The target is glucosamine 6-phosphate N-acetyltransferase.

Target sequence: AENMQHLKNPFMILWSLFVVEDTKLGAIVATATLVIEHKFTHSCAKRGRIEDVVVSGDCRGKQLGKLLMSTLTLLSKRLNCYKITLECLPKNVAFYTKFGYSVSEENYMYQRFFN

Starting minibinder sequence: EEEEDAFVLDDDDGDEIDSIEQSYDDDGDLIIELRFRDDPDRIIRIRITLRLYDGPGFSDNERIYFNIFLDDDNRIHIYILPLRR

All structures and binding outcomes described here come from computation, and none has been measured.

The first round makes the binder replacements R47V, T49I and L50Q, and the variant is predicted to bind more weakly than the starting design. Positions 47 and 49 keep their backbone hydrogen bonds to the target's S16, L17 and V19, and I49 adds contact with W15 and L17. Q50 gives up a faint contact with target L75, so a polar group may be unwelcome there. The start remains the working design.

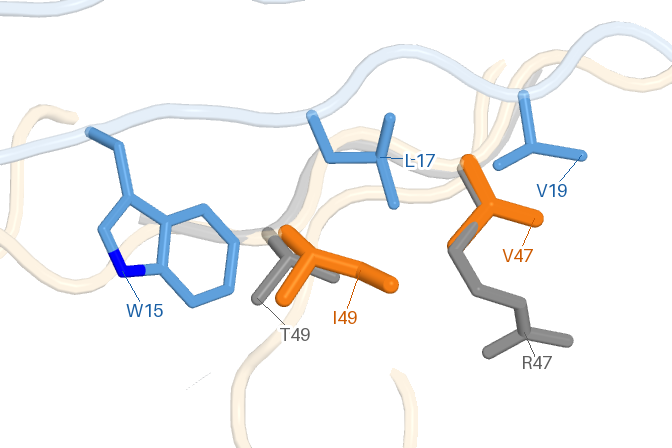
T49I and R47V near target W15, L17 and V19, with old side chains in gray, new ones in orange and target residues in blue. Dashes in these pictures mark polar contacts in a single prediction; the text goes by what most predictions agree on, which may be fewer bonds.

R42K, R45E and F66L together underperform in silico and are dropped. Binder R42 forms a salt bridge with target D22, which K42 hardly reaches. E45 turns a salt bridge with target E21 into a meeting of like charges, and the smaller L66 loses target L75. The two lost charge pairs are a plausible cause.

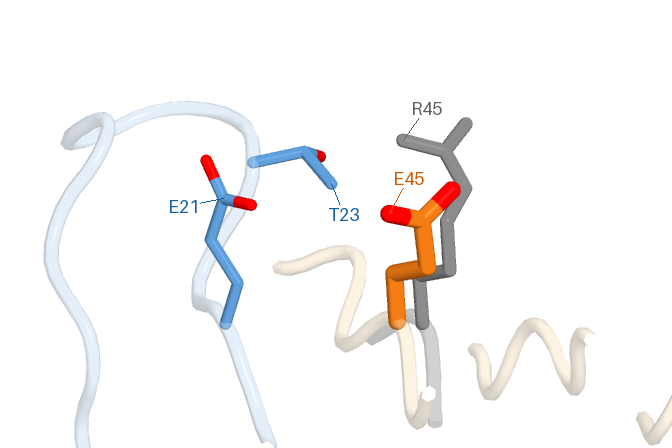
R45E beside target E21 and T23.

With D15E, R47E, T49W and D54A, the binder comes out behind in the prediction. The backbone bonds at 47 and 49 survive, and W49 rests against target L17, but the binder's unchanged R45 loses its salt bridge to target E21. The new E47 may compete for that arginine. None of the four is kept.

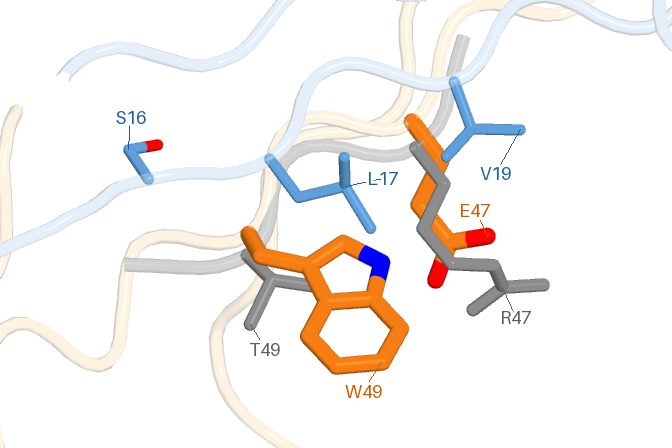
T49W and R47E with target S16, L17 and V19.

F36L, I43V, Y53F and I64L leave predicted binding about the same, and the working design stands. L36 largely withdraws from target R60, while V43 still hydrogen-bonds to target T23 and L64 still meets target L79. F53 loses contact with target L14 but gains a backbone bond to M12. These conservative replacements seem to be tolerated.

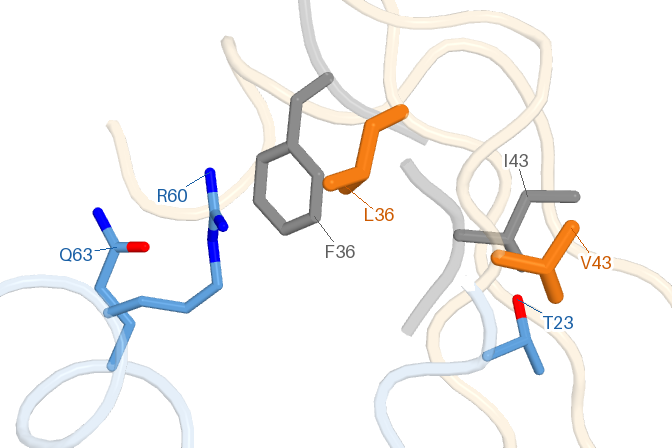
I43V and F36L with target T23, R60 and Q63.

The next round, L9I, R47V, L50Q and D54G, is predicted to impair binding and is set aside. I9 gains contact with target K66 and L67, but binder T49 loses its hydrogen bond to target S16. R47V and L50Q also appeared together in the first round, which casts suspicion on the pair without separating them.

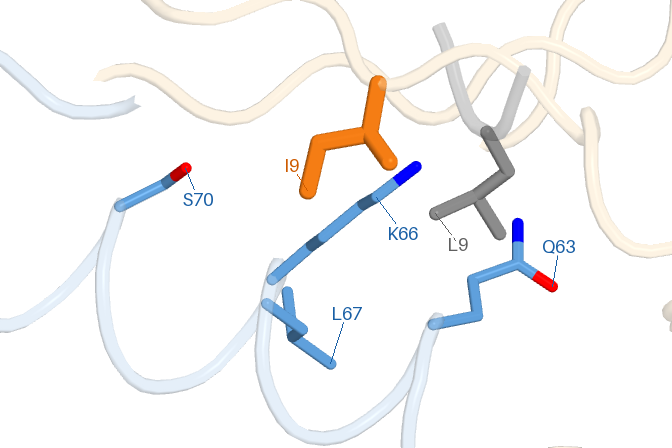
L9I near target Q63, K66, L67 and S70, with the old binder laid onto the new pose.

L34I, R42F and I46T come out far behind in the prediction and are discarded. F42 lies against target D22 and R60 but cannot form a salt bridge, and binder R45 loses its own to target E21. T46 still touches target V20, though it puts a hydroxyl beside a nonpolar side chain. Either replacement could be costly, whereas position 34 keeps the same faint contacts.

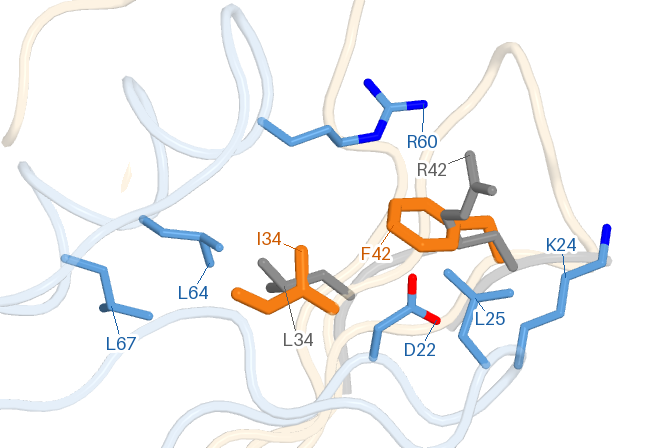
R42F and L34I with target D22, K24, L25, R60, L64 and L67.

E3G, G14A, L34M and L52I make no appreciable difference in silico and are not adopted. The first three positions have little or no contact with the target. At 52, isoleucine meets target I13 where leucine met L14, apparently an even trade of nonpolar contacts.

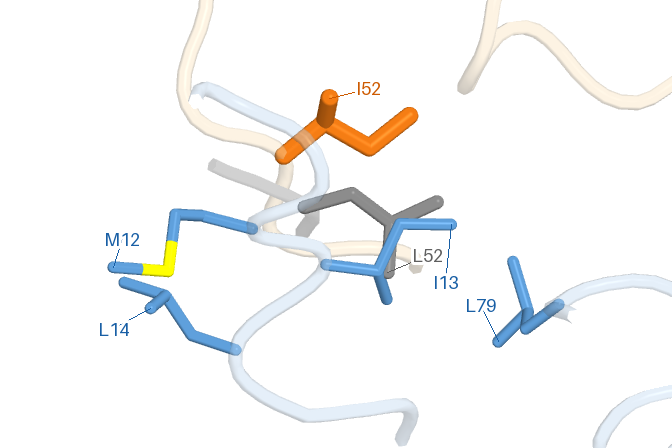
L52I among target M12, I13, L14 and L79.

The variant with A6S, L52F, Y53F and I68F is predicted to bind more tightly and becomes the working design. Binder I68 had no steady contact, whereas the larger F68 reaches L67 and T71 on a target helix. F52 lies against target I13, F53 adds a backbone bond to target M12, and S6 stays clear of the interface. Since Y53F and a shift toward I13 have each appeared in neutral rounds, F68 is an attractive explanation, though it is not isolated.

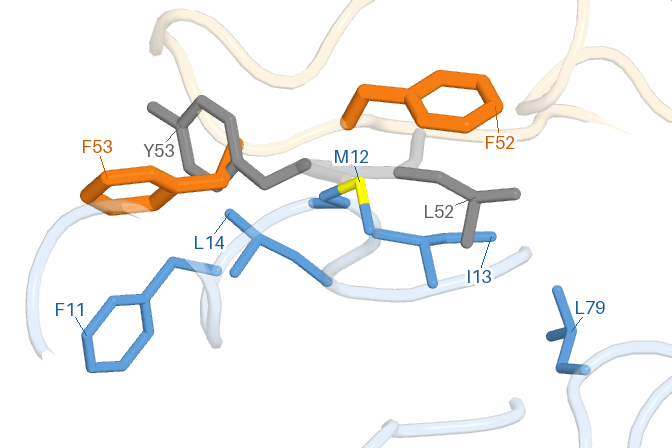
Y53F and L52F with target F11, M12, I13, L14 and L79.

After D13T, F53H, F66Q and L81D, the prediction is essentially level, so the working design is unchanged. H53 preserves the contacts with target M12 and L14. Q66 abandons target T71 and L75, while T13 meets target Q63 and D81 forms a salt bridge with target R78. The gains may offset the loss, or F66 may be dispensable once F68 is present.

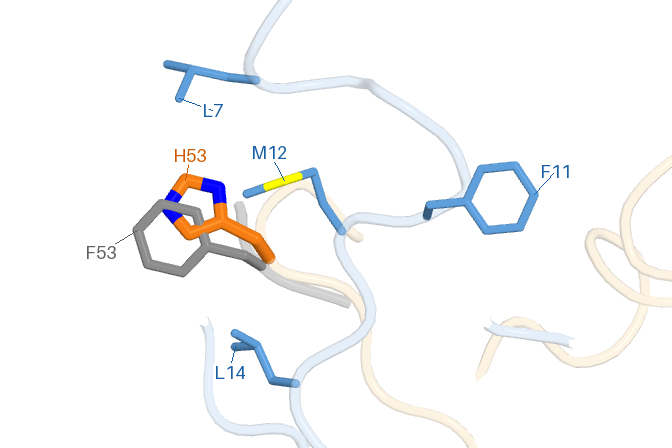
F53H near target L7, F11, M12 and L14.

R51L, F53I, F68Y and P82E are predicted to impair binding and are not carried forward. L51 retains the contacts of the arginine, but I53 loses target L14. Y68 no longer holds target L67 and T71, perhaps because its hydroxyl suits that largely nonpolar site poorly. A new salt bridge from E82 to target R78 evidently does not compensate.

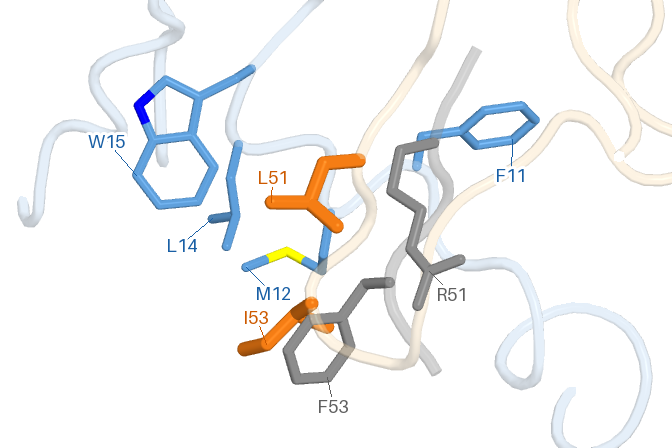
R51L and F53I with target F11, M12, L14 and W15.

A binder carrying R42M, I44K and F68L underperforms badly in silico and is dropped. Its pose shifts. M42 forfeits the salt bridge to target D22, and K44 takes it over but loses the contact that isoleucine made with target L64. L68 reaches target L67 but not T71. The result suggests that a charge at 44 is no substitute for arginine at 42 with a nonpolar residue nearby.

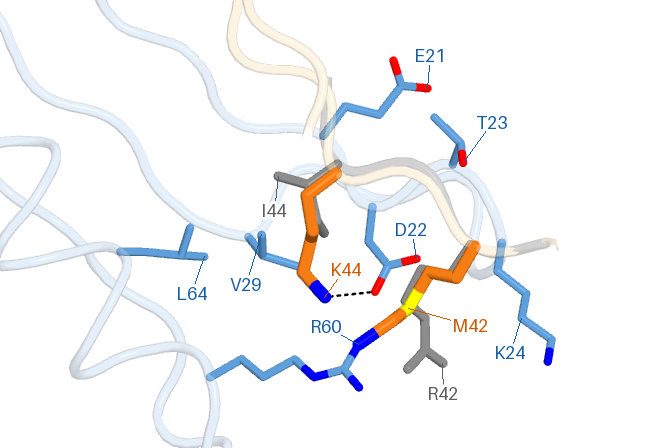
I44K and R42M with target E21, D22, T23, K24, V29, R60 and L64.

F7L, D11Q and P82Q come out ahead in the prediction, and all three enter the working design. Binder D11 had no steady contact, but Q11 hydrogen-bonds to target Q63. Q82 does likewise with target R78, which proline only grazed. L7 covers less of the target helix than phenylalanine did, keeping S70, while binder L9 now reaches L67 and S70. The new polar bonds and this rearrangement could both contribute.

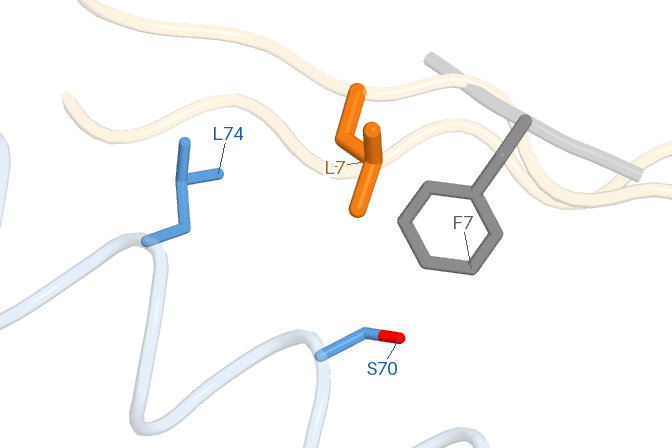
F7L near target S70 and L74, with the old binder laid onto the new pose.

With L9V, R42F, R45Y and R84A, the binder is predicted to bind much more weakly, and the working design stays. F42 and Y45 remain against the target but lose the salt bridges to its D22 and E21. The shorter V9 lets go of target L67 and S70. A84 removes a like charge near target R78, yet any benefit appears to be overwhelmed.

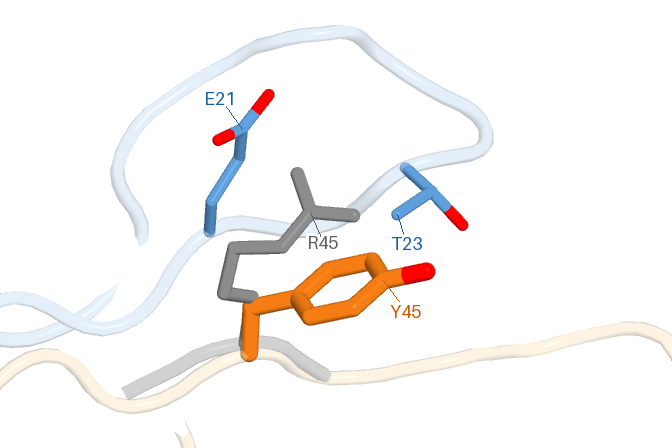
R45Y beside target E21 and T23.

D15I, G57A and F58M neither improve nor impair predicted binding, and they are left out. I15 exchanges the aspartate's hydrogen bonds to target Q63 for nonpolar contact with C59 and Q63, seemingly at little net cost. Positions 57 and 58 have no steady target contact before or after.

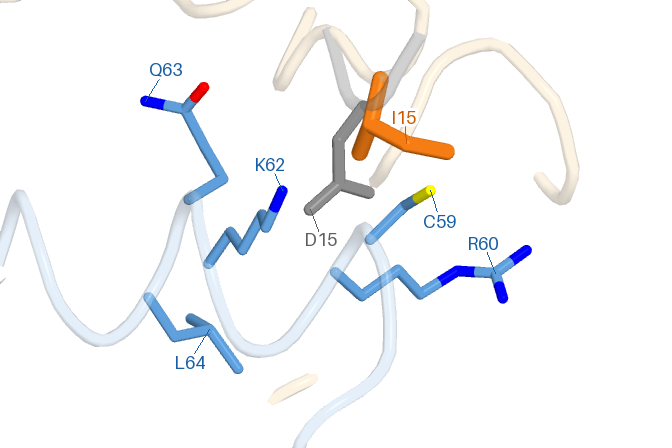
D15I with target C59, R60, K62, Q63 and L64.

The combination E3M, D39F, I46L and R51M performs about as well as the working design in silico and does not displace it. M3 and F39 give up salt bridges to target R78 and K24, although both still touch the target. L46 meets target F18 as well as V20, and M51 keeps the backbone bonds to target L14 and W15. Not every salt bridge, it seems, carries the same weight.

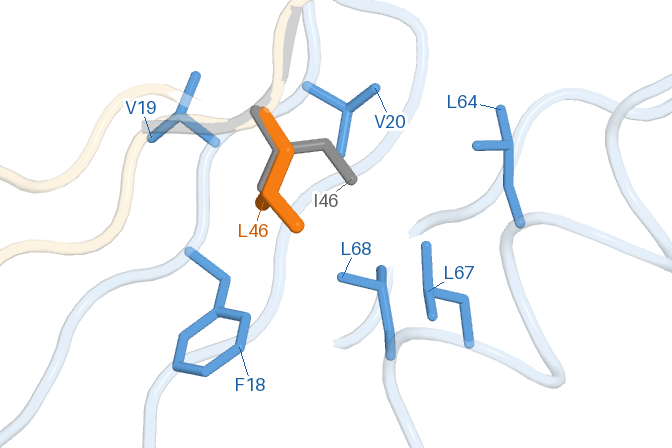
I46L among target F18, V19, V20, L64, L67 and L68.

D5S, I44E and L83F come out behind in the prediction and are not kept. S5 loses a salt bridge to target R78, and F83 finds no steady contact. E44 places a negative charge next to target D22 and, like K44, loses target L64. Both charges now accompany poorer predictions at 44, which suggests that its nonpolar character matters.

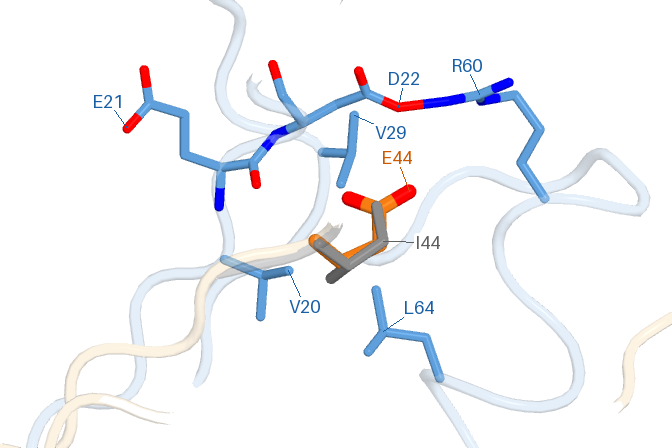
I44E with target V20, E21, D22, V29, R60 and L64.

The best design overall carries A6S, F7L, D11Q, L52F, Y53F, I68F and P82Q. It is predicted to bind far more tightly than the start, and its modelled interface is a confident one.

Final sequence: EEEEDSLVLDQDDGDEIDSIEQSYDDDGDLIIELRFRDDPDRIIRIRITLRFFDGPGFSDNERIYFNFFLDDDNRIHIYILQLRR

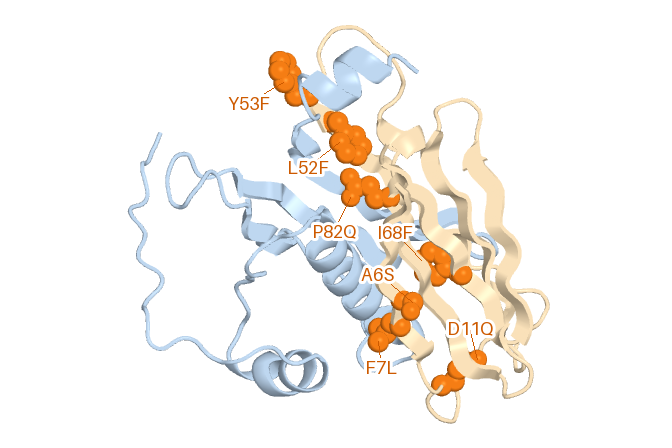
The final complex, with the target in pale blue, the binder in pale orange and side chains that differ from the start as orange spheres.

The predictions favor a binder whose residues 43 to 53 pair, backbone to backbone, with the target from T23 to M12. At one end of this strand, they favor arginines at 42 and 45 facing target D22 and E21. Every round that replaces R42 comes out behind, and far behind when the new residue is uncharged. Along the strand, nonpolar side chains at 44, 46, 48 and 50 fare best, and aromatic rings at 52 and 53 suit the target's F11 to L14. Position 51 appears to work mainly through its backbone and is more permissive.

Against the target helix from Q63 to R78, the favored design offers F68 to L67 and T71, supported by nonpolar L9, I78 and I80. Glutamines at 11 and 82 supply hydrogen bonds at the two ends. The predictions disfavor acids facing E21 or D22, either charge at 44, threonine at 46, tyrosine or leucine at 68, and the pairing of V47 with Q50. Because every round combines several replacements, these preferences remain inferences about individual positions.